User: The target is asparagine synthetase B from Bacteroidota, possibly a single domain of it.

Target sequence: MKNLIAVFTLLFATVSWVQAQDNKAPASPKITAESPDKNIKVVYGQPSKKGRVIFGAEGSNSLEKYGKVWRTGANEATEVTFKNDVMFGGKMVKAGTYTLFTIPGEKEWSVILNSTLGQWGAYDYEKIKGTDVATIKVPVSMTKSPIEKLMITPANSSIAIAWDNMTISVPVMKHG

Starting minibinder: DIIRILLKSGDPDKIIAYFEEQFAAGNEEAYRLAQVLYQKTTDARIRRKYKKLLRAYDEERYNQ

Computed backbone of the complex, before any changes:
Amino acid sequence: MKNLIAVFTLLFATVSWVQAQDNKAPASPKITAESPDKNIKVVYGQPSKKGRVIFGAEGSNSLEKYGKVWRTGANEATEVTFKNDVMFGGKMVKAGTYTLFTIPGEKEWSVILNSTLGQWGAYDYEKIKGTDVATIKVPVSMTKSPIEKLMITPANSSIAIAWDNMTISVPVMKHG
Amino acid sequence: DIIRILLKSGDPDKIIAYFEEQFAAGNEEAYRLAQVLYQKTTDARIRRKYKKLLRAYDEERYNQ
């Protein structure tokens, strides 16, 4: 009886998981955003909050944890392309494409550019950390109301990242 | 502690099966532990199993 209950629970959980996958709303859409001058392009998966707490301390129910590296999106890690050389938060970065990781914090985020591309999630970050080209810290601004969908918005001289109640802005200046 | 006993057993397929059960139950602590073990695993077959499991759970977490 105990083994039958365990098998039934496992099968039910498996079936529910498969049904949930089949009947879910569309997966987080892949968004391409460009600055008006087209110097900055960002490609990211755009998740929705859907009543969840997004950022929080270790041990909380939050989707992401303070101090843990994050793909800055859903599914594939966010990639940013600079058409020209830039000063990225005061760091010189050559024109090209980079994976954009972040480390959320309560008052400050780290923003990381890494030259290894094609990452799913951030599960391999410790393995590829040696190809980091820039790490900067930016302050958090809190919104008055939650932002439902992750928004990464490149402007001519910045990249804004906003989700739930948190917004950060990375200064990005053309170099030269 | 069941995971400590499983780790001592050295049977990576049983460890993976444990995580499958814990993920079905929504165990976030198990999800964090599986990520740590993934970082330490060098066997390509076992790394692929961890990655498949972690991706499936993460897709469920994100695409609710």

All structures and binding changes here are computed predictions, not laboratory measurements. Does A25L/K51M send the binder's affinity up, down, or leave it flat?

Advisor: Up, in the prediction, so this variant becomes the running best. On the binder's fourth helix, K51 forms a salt bridge with target D124, whereas M51 lies against target Y123. A flexible, nonpolar chain may suit that aromatic ring. Binder position 25 has no lasting target contact before or after, but the mutations arrive together, so neither can take the credit.

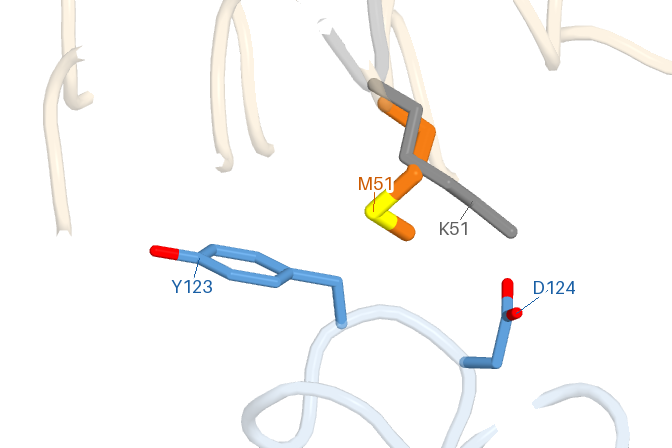
K51M beside target Y123 and D124, with the old side chain gray, the new one orange and target residues blue. Each close-up shows one of several predicted models, with close polar atoms joined by dashes; the description keeps to bonds found in a majority of the models.

User: What impact does adding Q35I have on binding strength?

Advisor: Predicted binding strength increases, and I35 is carried forward. Both side chains rest against target Y123 from the third helix, but isoleucine probably gives the ring a better nonpolar partner. Binder M51 and D58 also gain contact with target W120, although binder Y31 and Y62 lose some packing.

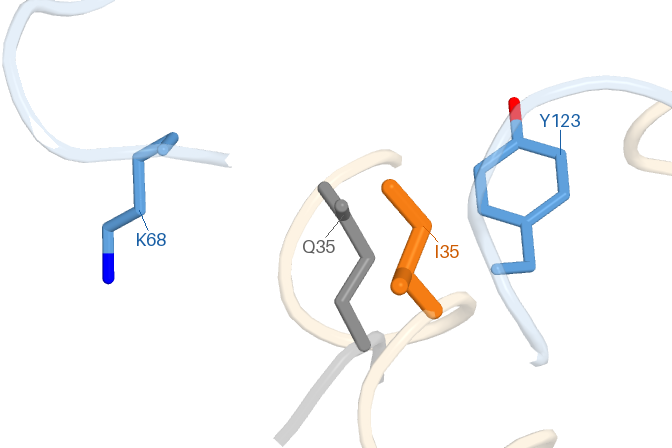
Q35I with target K68 and Y123.

User: Is Y31F beneficial, detrimental, or neutral?

Advisor: Detrimental, as modelled, so Y31 stays. This third-helix tyrosine hydrogen-bonds to target Y123. Phenylalanine lacks the hydroxyl and only leans on that residue, suggesting that a ring here benefits from a polar anchor. Binder D58 also stops packing against target W120.

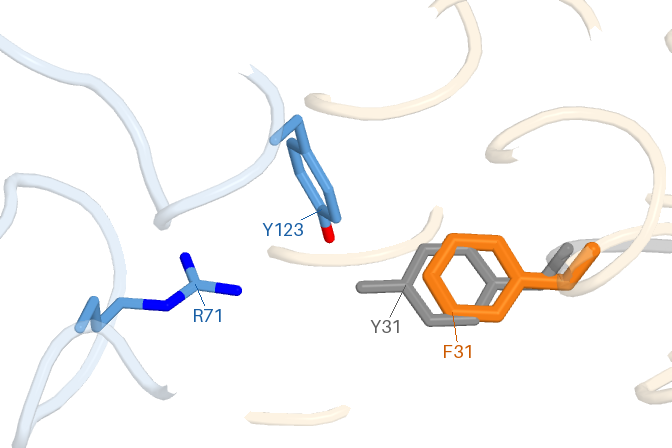
Y31F with target R71 and Y123.

User: Does Y38V give a better, worse, or equivalent binder?

Advisor: A much worse one is predicted. Binder Y38, on the third helix, lies against target Y123 and D124 and hydrogen-bonds to D124. Valine keeps no stable contact, probably because it has neither the reach nor the hydroxyl. Binder M51 and D58 lose packing too.

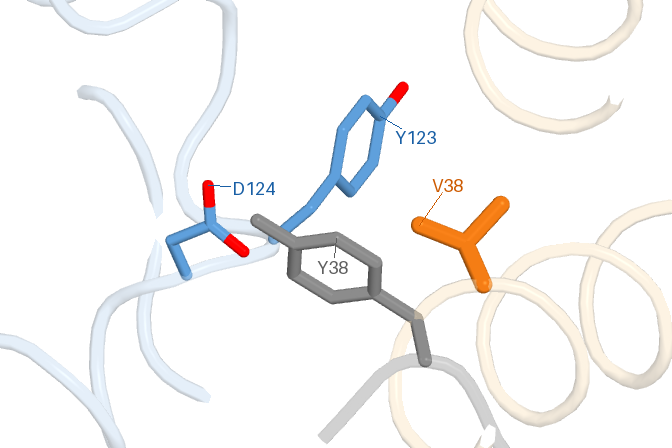
Y38V with target Y123 and D124.

User: Should I prioritize Y31L/R55G?

Advisor: No, predicted binding falls steeply, and the binder docks differently. Its L31 only grazes target Y123, without the tyrosine's hydrogen bond. On the fourth helix, R55 lies against target W120, while G55 hardly reaches W120 or N75. Glycine may also loosen the helix, but either mutation could be responsible.

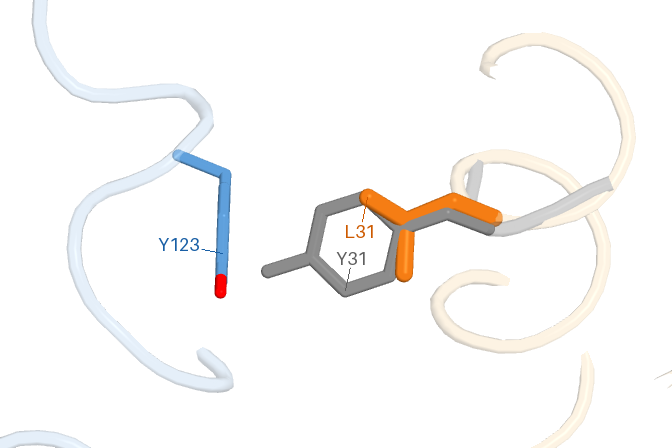
Y31L near target Y123, with the old binder laid onto the new pose.

User: Up, down, or flat for Y31G/R55Q?

Advisor: Predicted binding goes up, and both mutations join the running best. Binder G31 makes no steady contact, while Q55 keeps the packing against target W120 without arginine's charge. Binder R61 now hydrogen-bonds to target Y123, giving up its links to target L63 and E64 and approaching the like-charged target R71. Removing the ring at 31 may make room for this rearrangement, though the two mutations' effects cannot be separated.

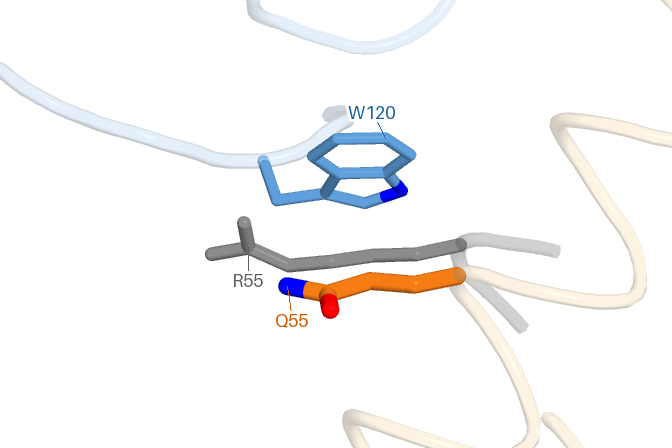
R55Q with target W120.

User: How does Q55K/N63D affect binding strength?

Advisor: It is predicted to be about the same, so the running best stands. Binder K55 rests on target W120 as glutamine does. In the binder's tail, D63 retains asparagine's contact with target A27 and its hydrogen bond to the backbone of target S28, while its own backbone gains a bond to target K50.

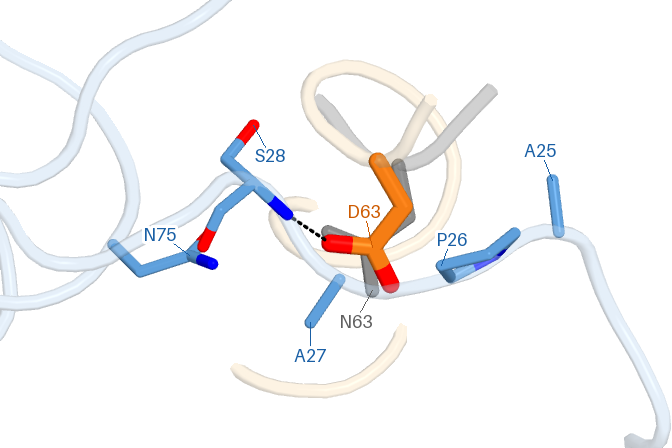
N63D with target A25, P26, A27, S28 and N75.

User: Which label fits Q55K alone: beneficial, detrimental, or neutral?

Advisor: Neutral, by prediction, and it is not adopted. Binder Q64 picks up contact with target P26, and position 55 still meets target W120. Arginine, glutamine and lysine all make that contact, so it probably relies on their shared methylene stretch.

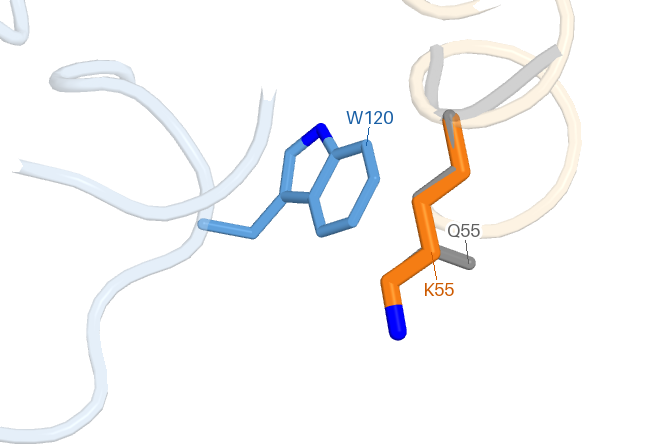
Q55K beside target W120, with the old binder laid onto the new pose.

User: And is N63D alone better, worse, or equivalent?

Advisor: Equivalent in the model, so N63 stays. Aspartate has nearly the same shape and keeps the contacts with the target loop at A27 and S28. It adds packing on target P26 and another hydrogen bond to S28, without a predicted benefit.

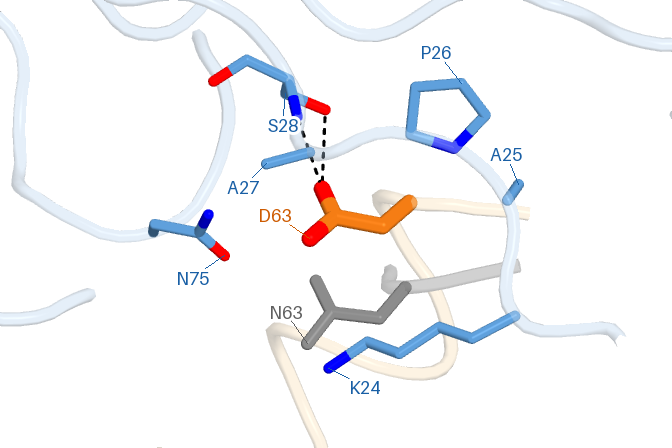
N63D beside the target stretch from K24 to S28 and target N75.

User: Is I35L/Y38P worth prioritizing?

Advisor: No, binding is expected to drop sharply. Binder L35 still packs against target Y123, but P38 loses the tyrosine's hold on target Y123 and D124 and merely brushes target K127. Binder R61 also loses its bond to Y123. Proline is the likelier cause, since it can disrupt a helix and valine here also fares badly, though L35 is not assessed alone.

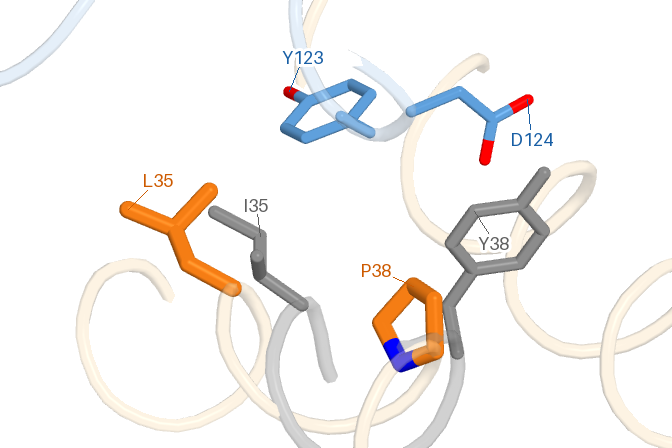
Y38P and I35L with target Y123 and D124.

User: Does E29R/G31F move binding up, down, or not at all?

Advisor: Far down, according to the prediction. Binder position 29, on the third helix, has no steady target contact with either charge. F31 scarcely meets target Y123, while binder D58 loses its hydrogen bond to target W120 and its packing on Y123, and binder R61 loses its bond to Y123. The added ring may disturb this network, though the charge reversal could contribute.

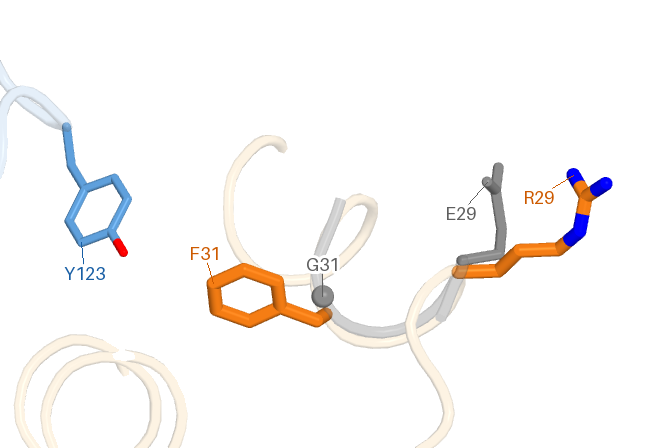
G31F and E29R with target Y123, the old binder laid onto the new pose.

User: What does D58P/Y62P do to binding strength?

Advisor: Predicted strength decreases greatly, and no reliable bound arrangement emerges. In the running best, D58 forms a salt bridge with target R71, and both hydrogen-bonds to and packs against target W120 and Y123. Binder Y62 nestles among target P47, L63, R71 and A74 and hydrogen-bonds to target E64. Prolines remove both side chains and probably distort the fourth helix, so the individual costs are unknown.

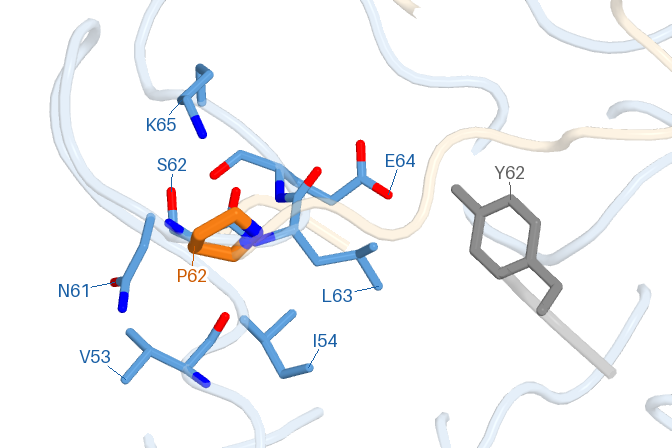
Y62P near target V53, I54 and N61 to K65, with the variant laid onto the earlier design's pose.

User: Would you call R47K/R61E beneficial, detrimental, or neutral?

Advisor: Strongly detrimental, as computed. On the fourth helix, R47 forms a salt bridge with target D124 that K47 does not keep. Binder R61 hydrogen-bonds to target Y123 and, through its backbone, to target R52, whereas E61 only skims target L63. The binder shifts, and its Y38 leaves target Y123 and D124 for E76. The arginines' reach and hydrogen bonding may hold it in register, but either loss could dominate.

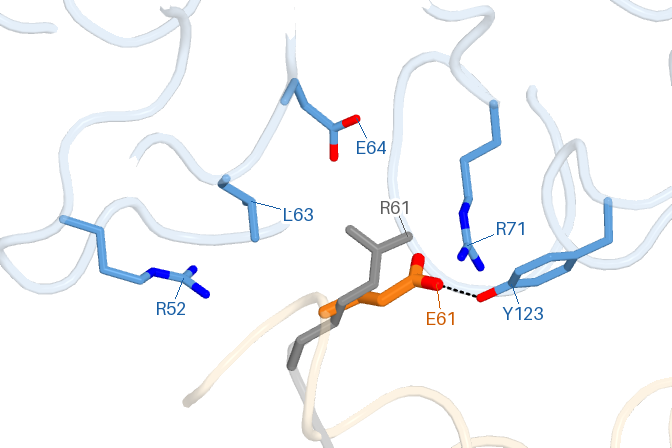
R61E with target R52, L63, E64, R71 and Y123.

User: Is G31F by itself better, worse, or equivalent?

Advisor: Much worse, in the prediction. Binder F31 does pack against target Y123, but the binder sits in a different pose. The ring is therefore enough for a large predicted loss without E29R. Phenylalanine fares worse than both tyrosine and glycine here, suggesting that bulk without a hydrogen-bonding group fits poorly.

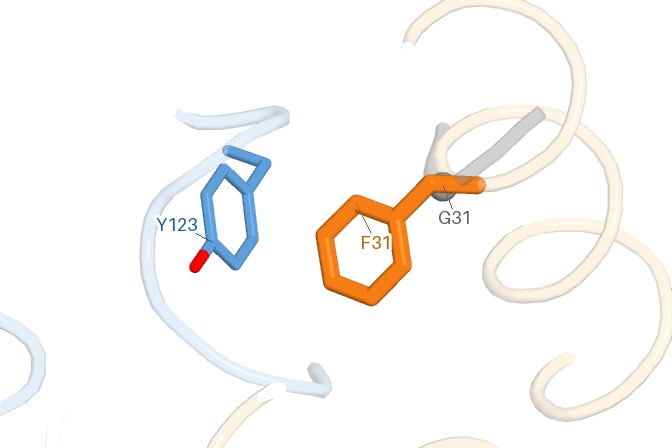
G31F beside target Y123, with the old binder laid onto the new pose.

User: Should Q55Y/N63I be a priority?

Advisor: No, predicted binding falls heavily, and the binder cannot be placed with confidence. A rigid ring replaces the flexible Q55 beside target W120, and a branched hydrocarbon replaces the polar N63 that hydrogen-bonds to the backbone of target S28. Either might fit badly, but there are no dependable new contacts to tell which.

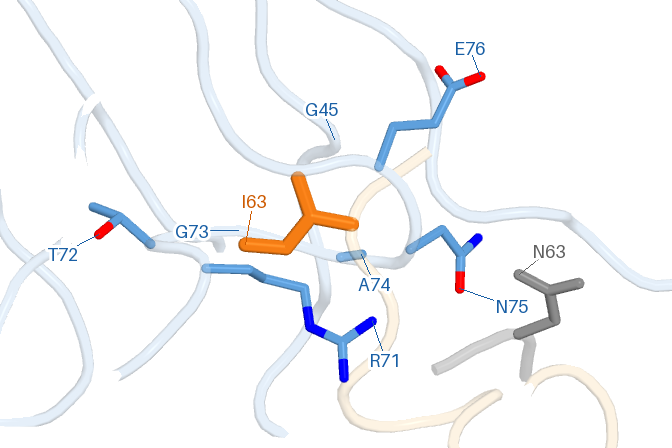
N63I near target G45 and R71 to E76, with the variant laid onto the earlier design's pose.

User: Is E59N/N63S up, down, or flat?

Advisor: Flat, as predicted, leaving the running best unchanged. On the fourth helix, E59 rests against target W120, while N59 hydrogen-bonds to target N75 instead. Binder S63 exchanges asparagine's contacts with target A27 and S28 for packing on target A25 and a bond from its backbone to target K50. Binder Q64 gains contact with target P26 and P29. These trades may roughly balance.

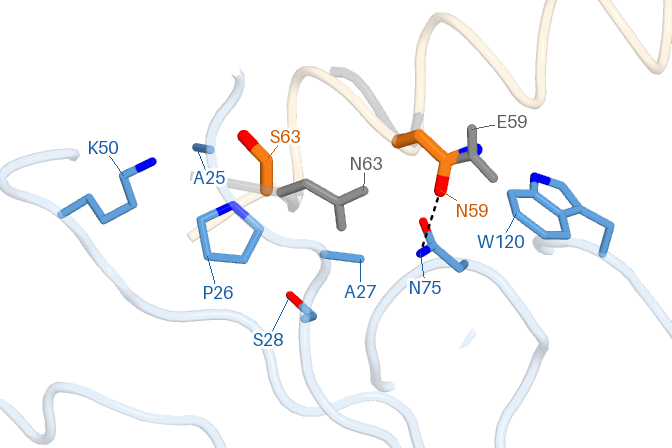
N63S and E59N with target A25 to S28, K50, N75 and W120.

User: Which design is best overall?

Advisor: The one carrying A25L/Y31G/Q35I/K51M/R55Q, which has a confidently modelled interface and is predicted to bind far better than the starting design.

Its sequence: DIIRILLKSGDPDKIIAYFEEQFALGNEEAGRLAIVLYQKTTDARIRRKYMKLLQAYDEERYNQ

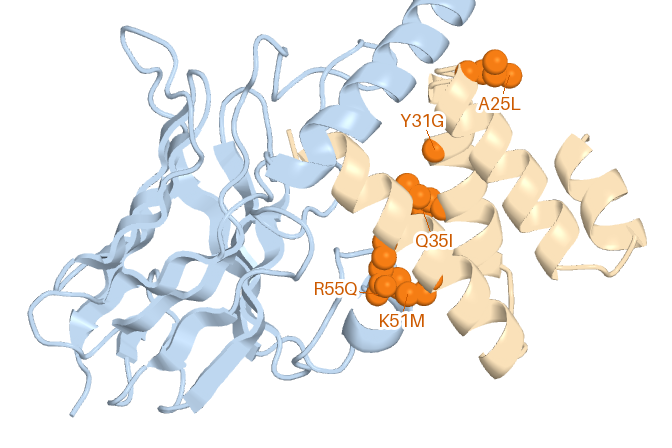
The final complex, with the target pale blue, the binder pale orange and side chains that differ from the start as orange spheres.

User: What does this target want from a binder?

Advisor: The predictions favor covering the target loop that carries W120, Y123 and D124. Against Y123, they favor isoleucine over glutamine at binder position 35, alongside binder L54 and Q39, which bonds to that residue's backbone. Position 38 favors tyrosine, whose ring and hydroxyl together engage target Y123 and D124. Target W120 is met by methionine at 51 and a long, flexible side chain at 55, where glutamine and lysine do equally well.

The favored design also keeps binder R47 paired with target D124, D58 linking target R71, W120 and Y123, R61 bonded to target Y123, and Y62 tucked beside target P47 and L63. These positions change only in pairs, so their individual importance is less certain. Small polar or acidic residues are tolerated at 63, and asparagine at 59 is tolerated alongside S63.

The predictions disfavor phenylalanine at 31, where the best design has glycine, as well as losing the tyrosine at 38 and putting prolines into the contacting helices. They also weigh against the combinations Y31L/R55G, R47K/R61E and Q55Y/N63I.